# Interface Mutations in an Antibody Fv Designed Against a Type III Secretion Protein

The starting design is an antibody Fv modelled against the helices and adjoining loops of a type III secretion protein from Pseudomonadaceae, possibly a single domain of it. All structures and effects on binding described here come from computational prediction rather than laboratory measurement.

Target sequence: MSPRDREAARLLQGLGEIYQRCGQPQKALVMFLLASQILPDDAALLRSLVIAFTAQGDGERALRALERMVALEGESPGAWLLRSRACWHAGRAQDARASFQRYLQERQRA

Starting design: VH: QVQLQESGPGLVKPSETLSLTCTVSGFSVSFSSWHWVRQAPGKGLEWLGVILLNGRTSYNTPFTSRLTISVDTSKNQFSLKLSSVTAADTAVYYCARTYFSAFAHWGQGTLVTVSS VL: EIVLTQSPDFQSVTPKEKVTITCRASQSVGYNLHWYQQKPDQSPKLLIKHANTLESGIPSRFSGSGSGTDFTLTINSLEAEDAATYYCQQSNRSSSTFGQGTKLEIK

The predicted pose of the binder on its target:
């Protein structure tokens, strides 16, 4: 991967974060999607995508991005919380509640 | 890319302890929950237990007094010990990785025979 | 304890036919039900996760449906390589169970 590609992806990620703070979530998502095309296996970008898809109510895309994120960095307590929110927006209320309970259990570990 | 490989003795005497190790490659053992599943010859799959990301364990009810699952982070391995074995414990033993409840990654399995 | 009961236990089928295998849970499992294929002397292979989501690399002739207590695995046009034993599996936070299995053979 070239240094220019990494720089471009980090610029796009930064723009996406600015759009989020400015209340422009659709533009933020576009920036994160573009950055992810350049860095498809970057866990931080995948986390940004999970949050952005969930904020748009697209729980199914959030769950697919989460699957890739967890493949790279594992199932942290934060990952279970992200799953709970994504499941809720995918209409999977039982799965959302189960994921939240698992988050509470994993959080106590440390 | 994630690979699981079971290892251990293929023959164990009755009343002794069955001990198996699963070596994890391409992924840190510290970042997932890890399972053991077995299959007696000609029979179906039987879940044995899990070690969770937080280090806590949960075992299938028939095994709670005999089963221990543990993790060795320095070797990137997790292990199974089943005490007081009988011929009924003869099976192929699989280690498996869960991804949000589904077993997407399995070891190739190892046959353990319990015989005198 | 949640018991999963598959039906049928065994089925002999002709290639290109539609095959349906059912799994019934003794209590609701929501969408936390998964399907596996196992060929002789091989490890189980994940086919369908979370009731209805096809695992990457699995042919589109496989599909899953259902929620709660009643679930179905469908093979829309059976191929010879689909001869295997099929298992459903549920998981909750700290436990899991498998169905007894359904063996498919080619006529």

Residues are numbered sequentially along each chain. In CDR-H3, heavy-chain F100 rests against target L66, V70, W80 and R83, while heavy-chain Y99 lies on target E67 and V70. Heavy-chain F27 and F31 meet the target loop at G74 and E75, and CDR-H2 reaches target R109. Light-chain K49 forms a salt bridge with target E67, and light-chain R93 lies against target R102. Each mutant is compared with the baseline, the best design up to that point.

## 1. Heavy-chain S33->W / light-chain N32->K

Heavy-chain S33 grazes target R102, and light-chain N32 lightly touches target R83 and D95. Bearing both mutations, the binder is predicted to bind less strongly. The mutant cannot be placed reliably; crowding by the larger side chains is plausible, but neither can be singled out.

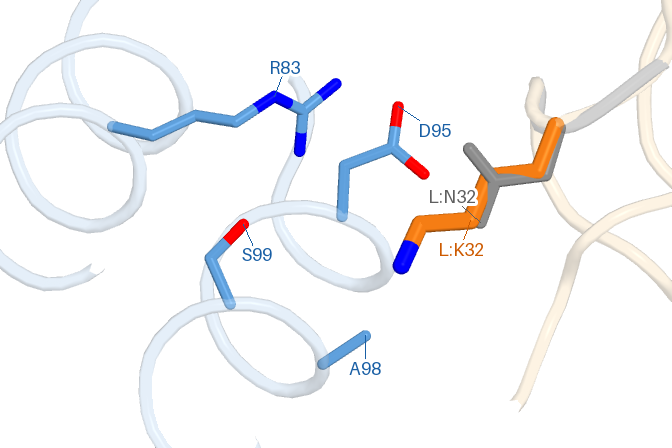
Light-chain N32->K overlaid on the baseline pose near target R83, D95, A98 and S99, with the old side chain gray, the new one orange and target residues blue. Here and below, any dashes link polar atoms that lie close in one sampled model; a bond that most other predictions lack is treated as absent in the text.

## 2. Light-chain G30->N / K49->M

Light-chain G30 brushes target Q94, while light-chain K49, a framework residue, pairs with target E67. This mutant is expected to bind worse. Its pose is uncertain, although methionine cannot preserve the salt bridge, which may contribute.

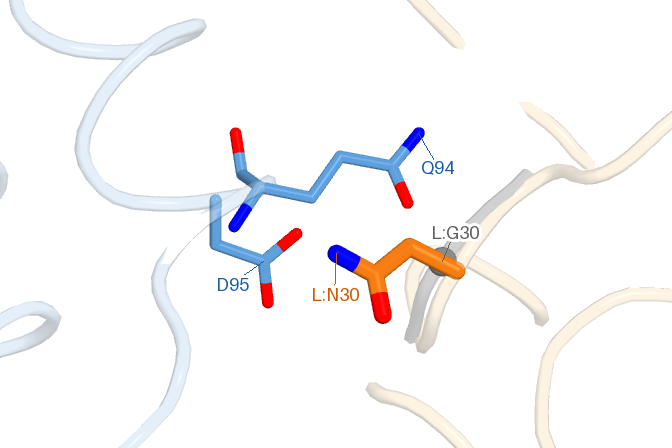
Light-chain G30->N overlaid on the baseline pose beside target Q94 and D95.

## 3. Heavy-chain L52->I / light-chain S28->M

Heavy-chain L52 and light-chain S28 make marginal contact with target R102 and Q94, respectively. Predicted binding roughly holds, and the baseline is retained. The pose shifts: the isoleucine grazes target E106 and R109, the methionine finds no lasting partner, and light-chain Y31 and H50 engage target Q94 and R83, without apparent net benefit.

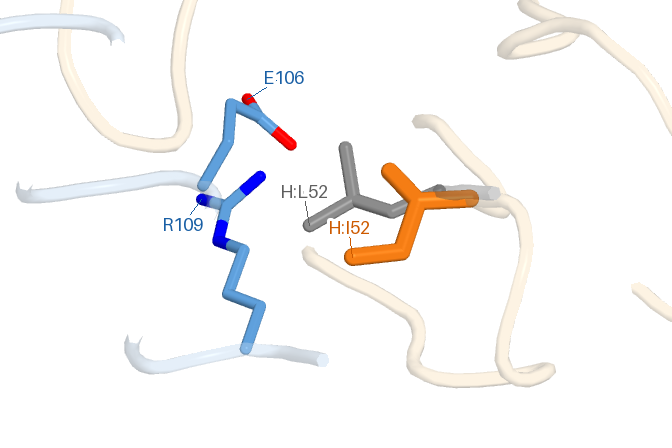
Heavy-chain L52->I near target E106 and R109, with the baseline overlaid on the new pose.

## 4. Heavy-chain L52->Y / F100->Y

Heavy-chain L52 only skims target R102, whereas heavy-chain F100 nestles among target L66, V70, W80 and R83. Here tyrosine is examined at both positions, and computed binding is diminished. No dependable pose emerges. A hydroxyl may be costly in that largely nonpolar pocket, though the two mutations cannot be separated.

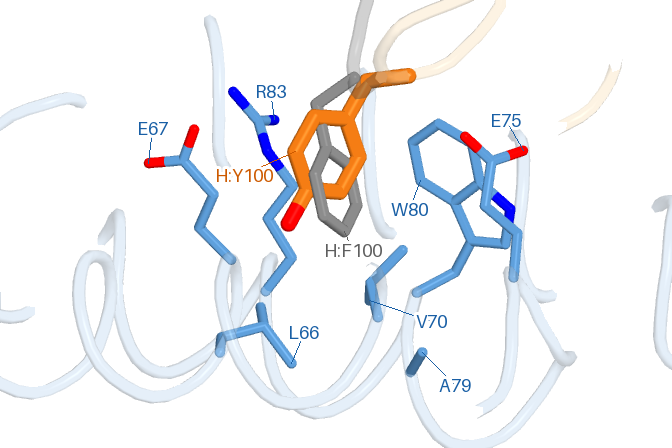
Heavy-chain F100->Y among target L66, V70, W80 and R83.

## 5. Heavy-chain F100->L

Besides occupying that pocket, heavy-chain F100 makes a backbone hydrogen bond to target E75. The predicted outcome of leucine here is a loss of binding. The complex is no longer well defined, suggesting that hydrophobicity alone is insufficient and that the ring's size and flat shape matter.

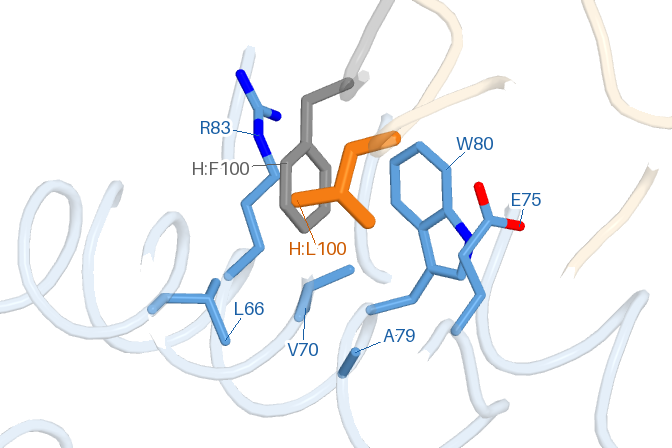
Heavy-chain F100->L with target L66, V70, E75, A79, W80 and R83.

## 6. Heavy-chain L53->Y / F100->Y

Heavy-chain L53 leans on target E75 and has a backbone hydrogen bond to target R109; heavy-chain F100 fills the pocket. With both tyrosines, the modelled binder binds less strongly. Its placement is unresolved. Both mutants containing heavy-chain F100->Y fare worse, which casts suspicion on that mutation without isolating it.

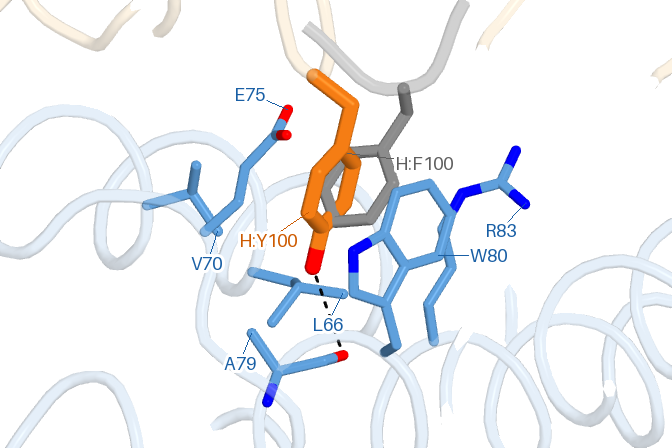
Heavy-chain F100->Y beside target L66, V70, A79 and W80.

## 7. Heavy-chain Y99->K / light-chain V29->Y

Heavy-chain Y99 covers target E67 and V70 and hydrogen-bonds to the E67 backbone, while light-chain V29 grazes target Q94. This mutant is predicted to bind worse. It has no trustworthy pose. Lysine complements the nearby glutamate in charge, but probably cannot replace the ring's packing; the bulkier light-chain residue may also interfere.

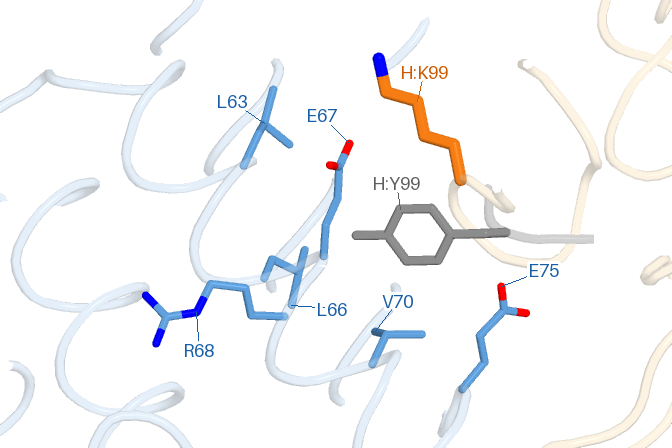
Heavy-chain Y99->K near target L66, E67, V70 and E75.

## 8. Light-chain R93->I

Light-chain R93, in CDR-L3, lies against target R102. Predicted binding with isoleucine improves greatly, and this mutant becomes the baseline.

Light-chain I93 now rests on target Q101. Heavy-chain L53 gains contact with target E106, heavy-chain N54 hydrogen-bonds to the target Q105 backbone, and light-chain S28 makes a backbone hydrogen bond to target Q94, although heavy-chain Y99 loses its packing against target E67. Removing a positive charge from beside another probably lets the Fv settle against this helix.

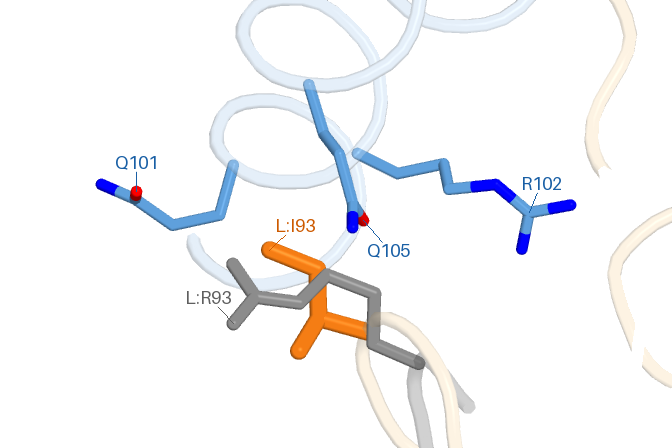
Light-chain R93->I beside target Q101, R102 and Q105.

## 9. Heavy-chain L53->P / T98->G

Heavy-chain L53 now contacts target E75 and E106, with a backbone hydrogen bond to the latter, and heavy-chain T98 brushes target E75. When the pair is examined, modelled binding is enhanced, and both mutations join the baseline.

The proline keeps only the packing on target E106, while the glycine still skims target E75. Heavy-chain R56 meets target Q105, and heavy-chain Y99 recovers its packing and hydrogen bond at target E67. Light-chain E55 no longer sits close to that like-charged glutamate, though heavy-chain S33 loses a hydrogen bond to target R102. A stiffer CDR-H2, a more flexible CDR-H3, or both may underlie the adjustment.

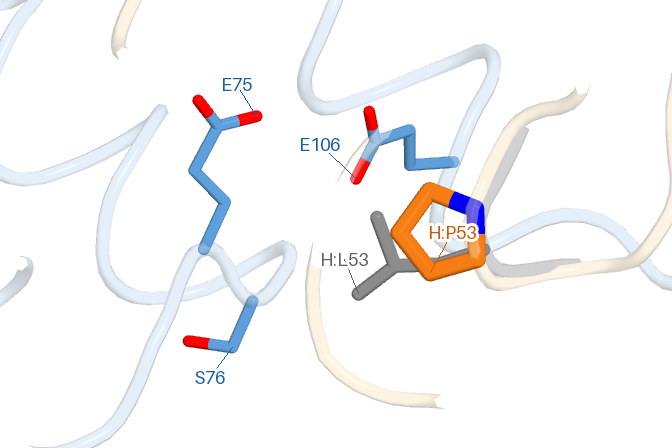
Heavy-chain L53->P near target E75, S76 and E106.

## 10. Light-chain V29->A / T53->S

Light-chain V29 lightly touches target Q94 and D95, as light-chain T53 does target E67. The computed outcome is essentially no change, so neither mutation is kept. The alanine remains peripheral. New hydrogen bonds from light-chain S53 to target E67 and heavy-chain S101 to target R102 may merely replace bonds to water.

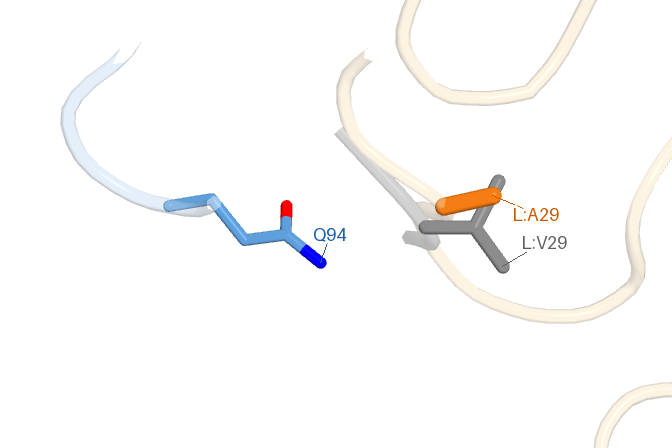
Light-chain V29->A beside target Q94.

## 11. Heavy-chain L52->T / Y99->E

Heavy-chain L52 rests on target Q105, and heavy-chain Y99 spans target E67, V70 and A71, with a backbone hydrogen bond to target E75. Carrying these mutations, the binder is expected to bind less strongly. It adopts a different pose, with the threonine grazing target A71 and the glutamate near target E67. Charge repulsion and lost packing are likely contributors.

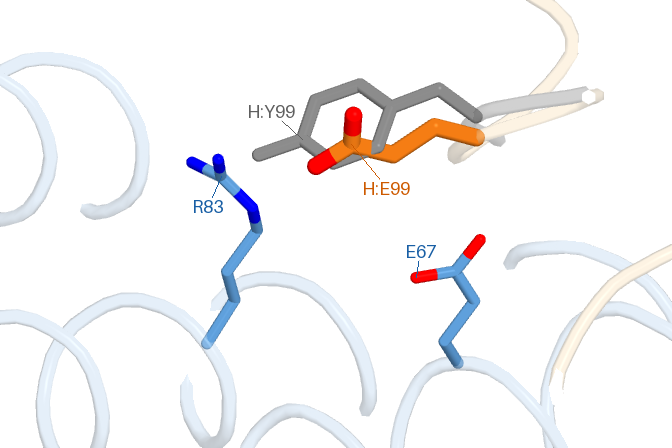
Heavy-chain Y99->E near target E67 and R83, with the baseline overlaid on the new pose.

## 12. Heavy-chain F27->R / light-chain H50->G

Heavy-chain F27 lies over target E73 and G74, and light-chain H50 against target R83. This mutant binds worse in the prediction. The arginine contacts target L72 and hydrogen-bonds to the backbone of target A71 and L72, but the glycine only brushes target R92, and light-chain N32 loses its backbone bond to target D95. Losing one or both rings may outweigh the new bonds.

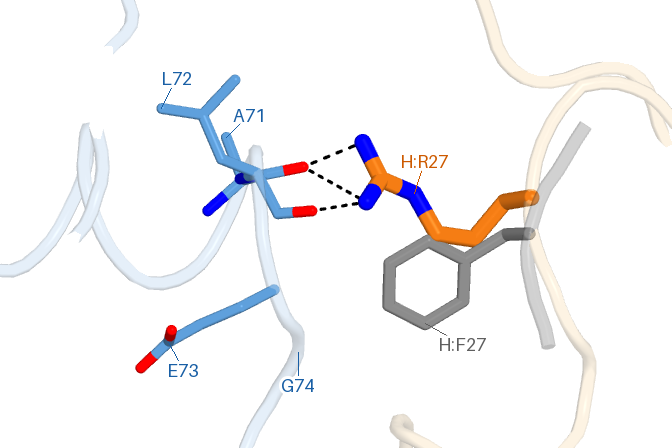
Heavy-chain F27->R beside target A71, L72, E73 and G74.

## 13. Heavy-chain F100->R / light-chain S28->H

Heavy-chain F100 occupies its pocket, now also packing against target E75 and A79, while light-chain S28 hydrogen-bonds to target Q94. Predicted binding worsens sharply. No reliable pose remains. Burying a positive charge beside target R83 is probably costly, although the light-chain mutation may add to the damage.

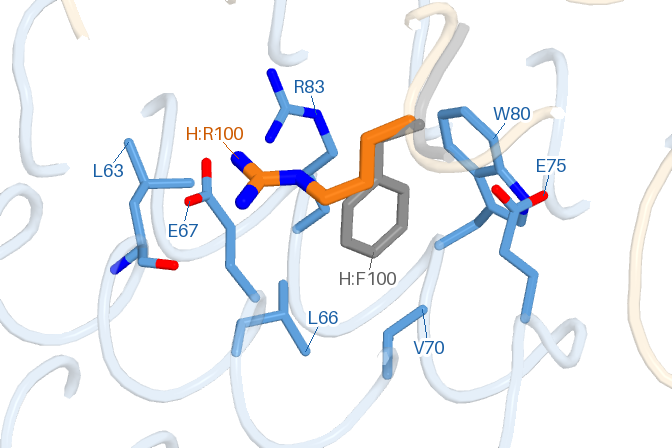
Heavy-chain F100->R overlaid on the baseline pose among target L66, V70, W80 and R83.

## 14. Heavy-chain S33->R

Heavy-chain S33 sits just within reach of target E75 and R102. Here arginine is examined, and computed binding is greatly diminished. It lies against target E75 and forms a salt bridge with target E106, but also approaches the positive target R102. Despite some gains elsewhere, heavy-chain P53 and R56 and light-chain Y31 lose packing, suggesting that its length and charge unsettle the interface.

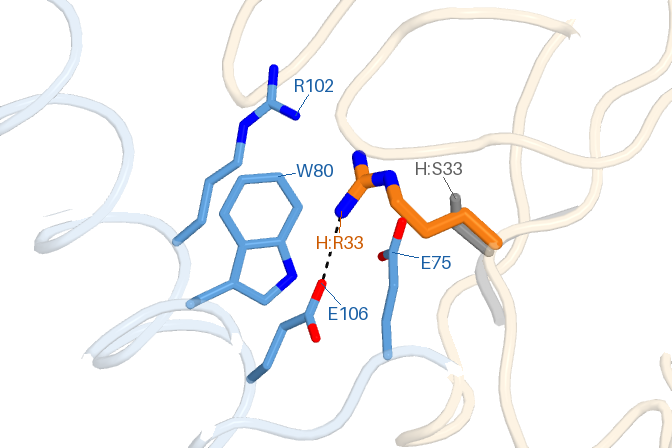
Heavy-chain S33->R among target E75, W80, R102 and E106.

## 15. Heavy-chain S33->N

The same serine, bordering target E75 and R102, becomes asparagine. The predicted outcome is a large loss of binding. Asparagine hydrogen-bonds to target E75, but heavy-chain P53 loses its packing on target E106 and heavy-chain R56 its bond to target Q108. Since asparagine is neutral, limited space may explain this position better than charge.

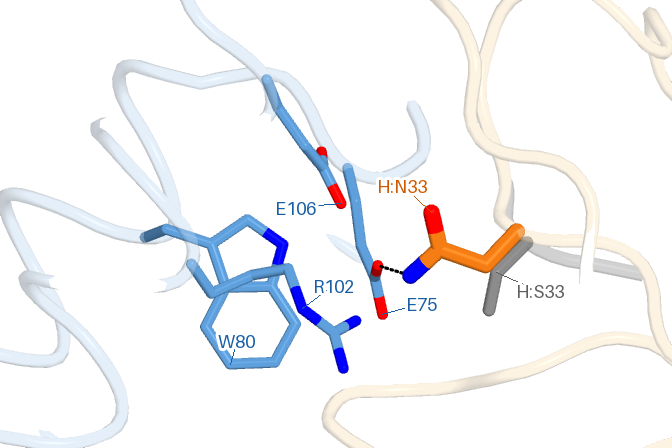
Heavy-chain S33->N among target E75, W80, R102 and E106.

## 16. Heavy-chain S101->W

Heavy-chain S101 makes glancing contact with target E75, W80 and R102. Bearing tryptophan, the binder has about the same predicted strength, and the baseline stands. The ring settles against target W80, A98 and S99, so there appears to be room, but the contacts do not explain why no benefit follows.

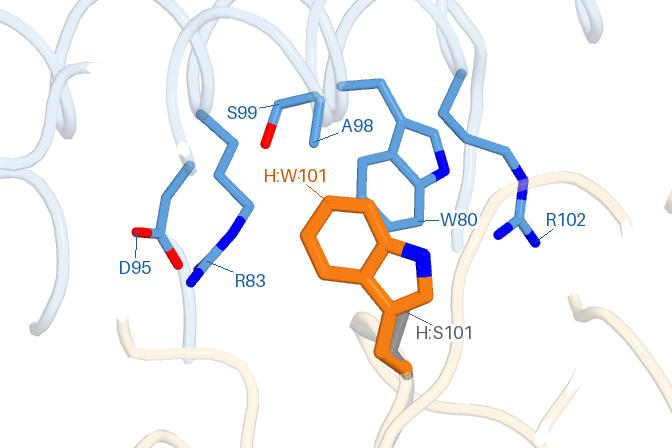
Heavy-chain S101->W near target W80, A98, S99 and R102.

## 17. Heavy-chain S33->N / A104->S

Heavy-chain S33 skirts target E75 and R102, while heavy-chain A104 has no persistent target contact. This mutant is expected to bind far worse. Its pose is undetermined. The asparagine, highly unfavorable alone, could account for the loss, and the new serine does not rescue it.

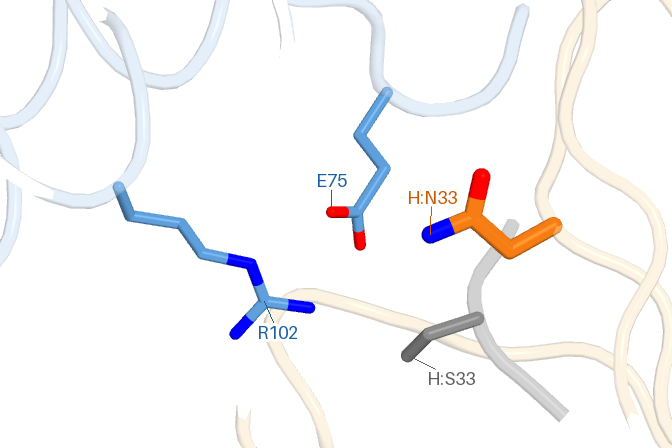
Heavy-chain S33->N beside target E75 and R102.

## 18. Heavy-chain G98->H

Heavy-chain G98 scarcely contacts target E75. Modelled binding with histidine worsens greatly. The ring only grazes target E75, W80 and R102, while heavy-chain R56 and light-chain Y31 and H50 lose packing on target Q105, D95 and R83, respectively. Added bulk here probably disturbs the seating of both chains.

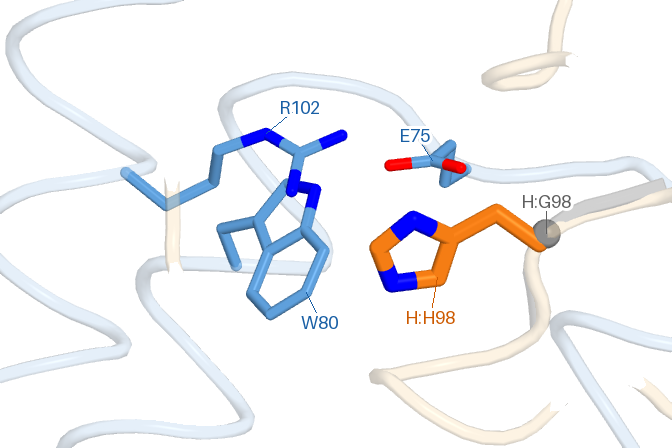
Heavy-chain G98->H near target E75, W80 and R102.

## The resulting design and the target's preferences

The best design carries light-chain R93->I and heavy-chain L53->P / T98->G. It is predicted to bind far better than the starting design, through a confidently modelled interface.

Final design: VH: QVQLQESGPGLVKPSETLSLTCTVSGFSVSFSSWHWVRQAPGKGLEWLGVILPNGRTSYNTPFTSRLTISVDTSKNQFSLKLSSVTAADTAVYYCARGYFSAFAHWGQGTLVTVSS VL: EIVLTQSPDFQSVTPKEKVTITCRASQSVGYNLHWYQQKPDQSPKLLIKHANTLESGIPSRFSGSGSGTDFTLTINSLEAEDAATYYCQQSNISSSTFGQGTKLEIK

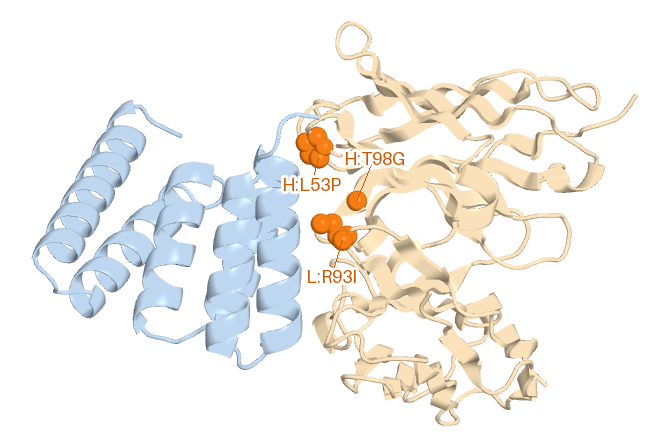
The final complex, with the target pale blue, the binder pale orange and side chains that differ from the start as orange spheres.

The predictions favor an aromatic core in CDR-H3: heavy-chain F100 in the pocket lined by target L66, V70, A79, W80 and R83, and heavy-chain Y99 along target E67 to A71. The clearest gain comes from nonpolar isoleucine in place of arginine at light-chain position 93, beside target R102. Heavy-chain P53 and G98 are favored as a pair. Around this core, heavy-chain N54 and R56 supply hydrogen bonds to target Q105 through R109, heavy-chain F27 and F31 hold target E73 to E75, CDR-L1 engages target Q94 and D95, and light-chain K49 and H50 meet target E67 and R83, although no mutant isolates these contributions.

The predictions disfavor enlarging heavy-chain S33, placing a bulky residue at heavy-chain position 98, and replacing either core aromatic, though the last rests mostly on paired mutations. They favor keeping like charges away from target E67 and R102, and preserving existing packing over adding a hydrogen bond or salt bridge at its expense.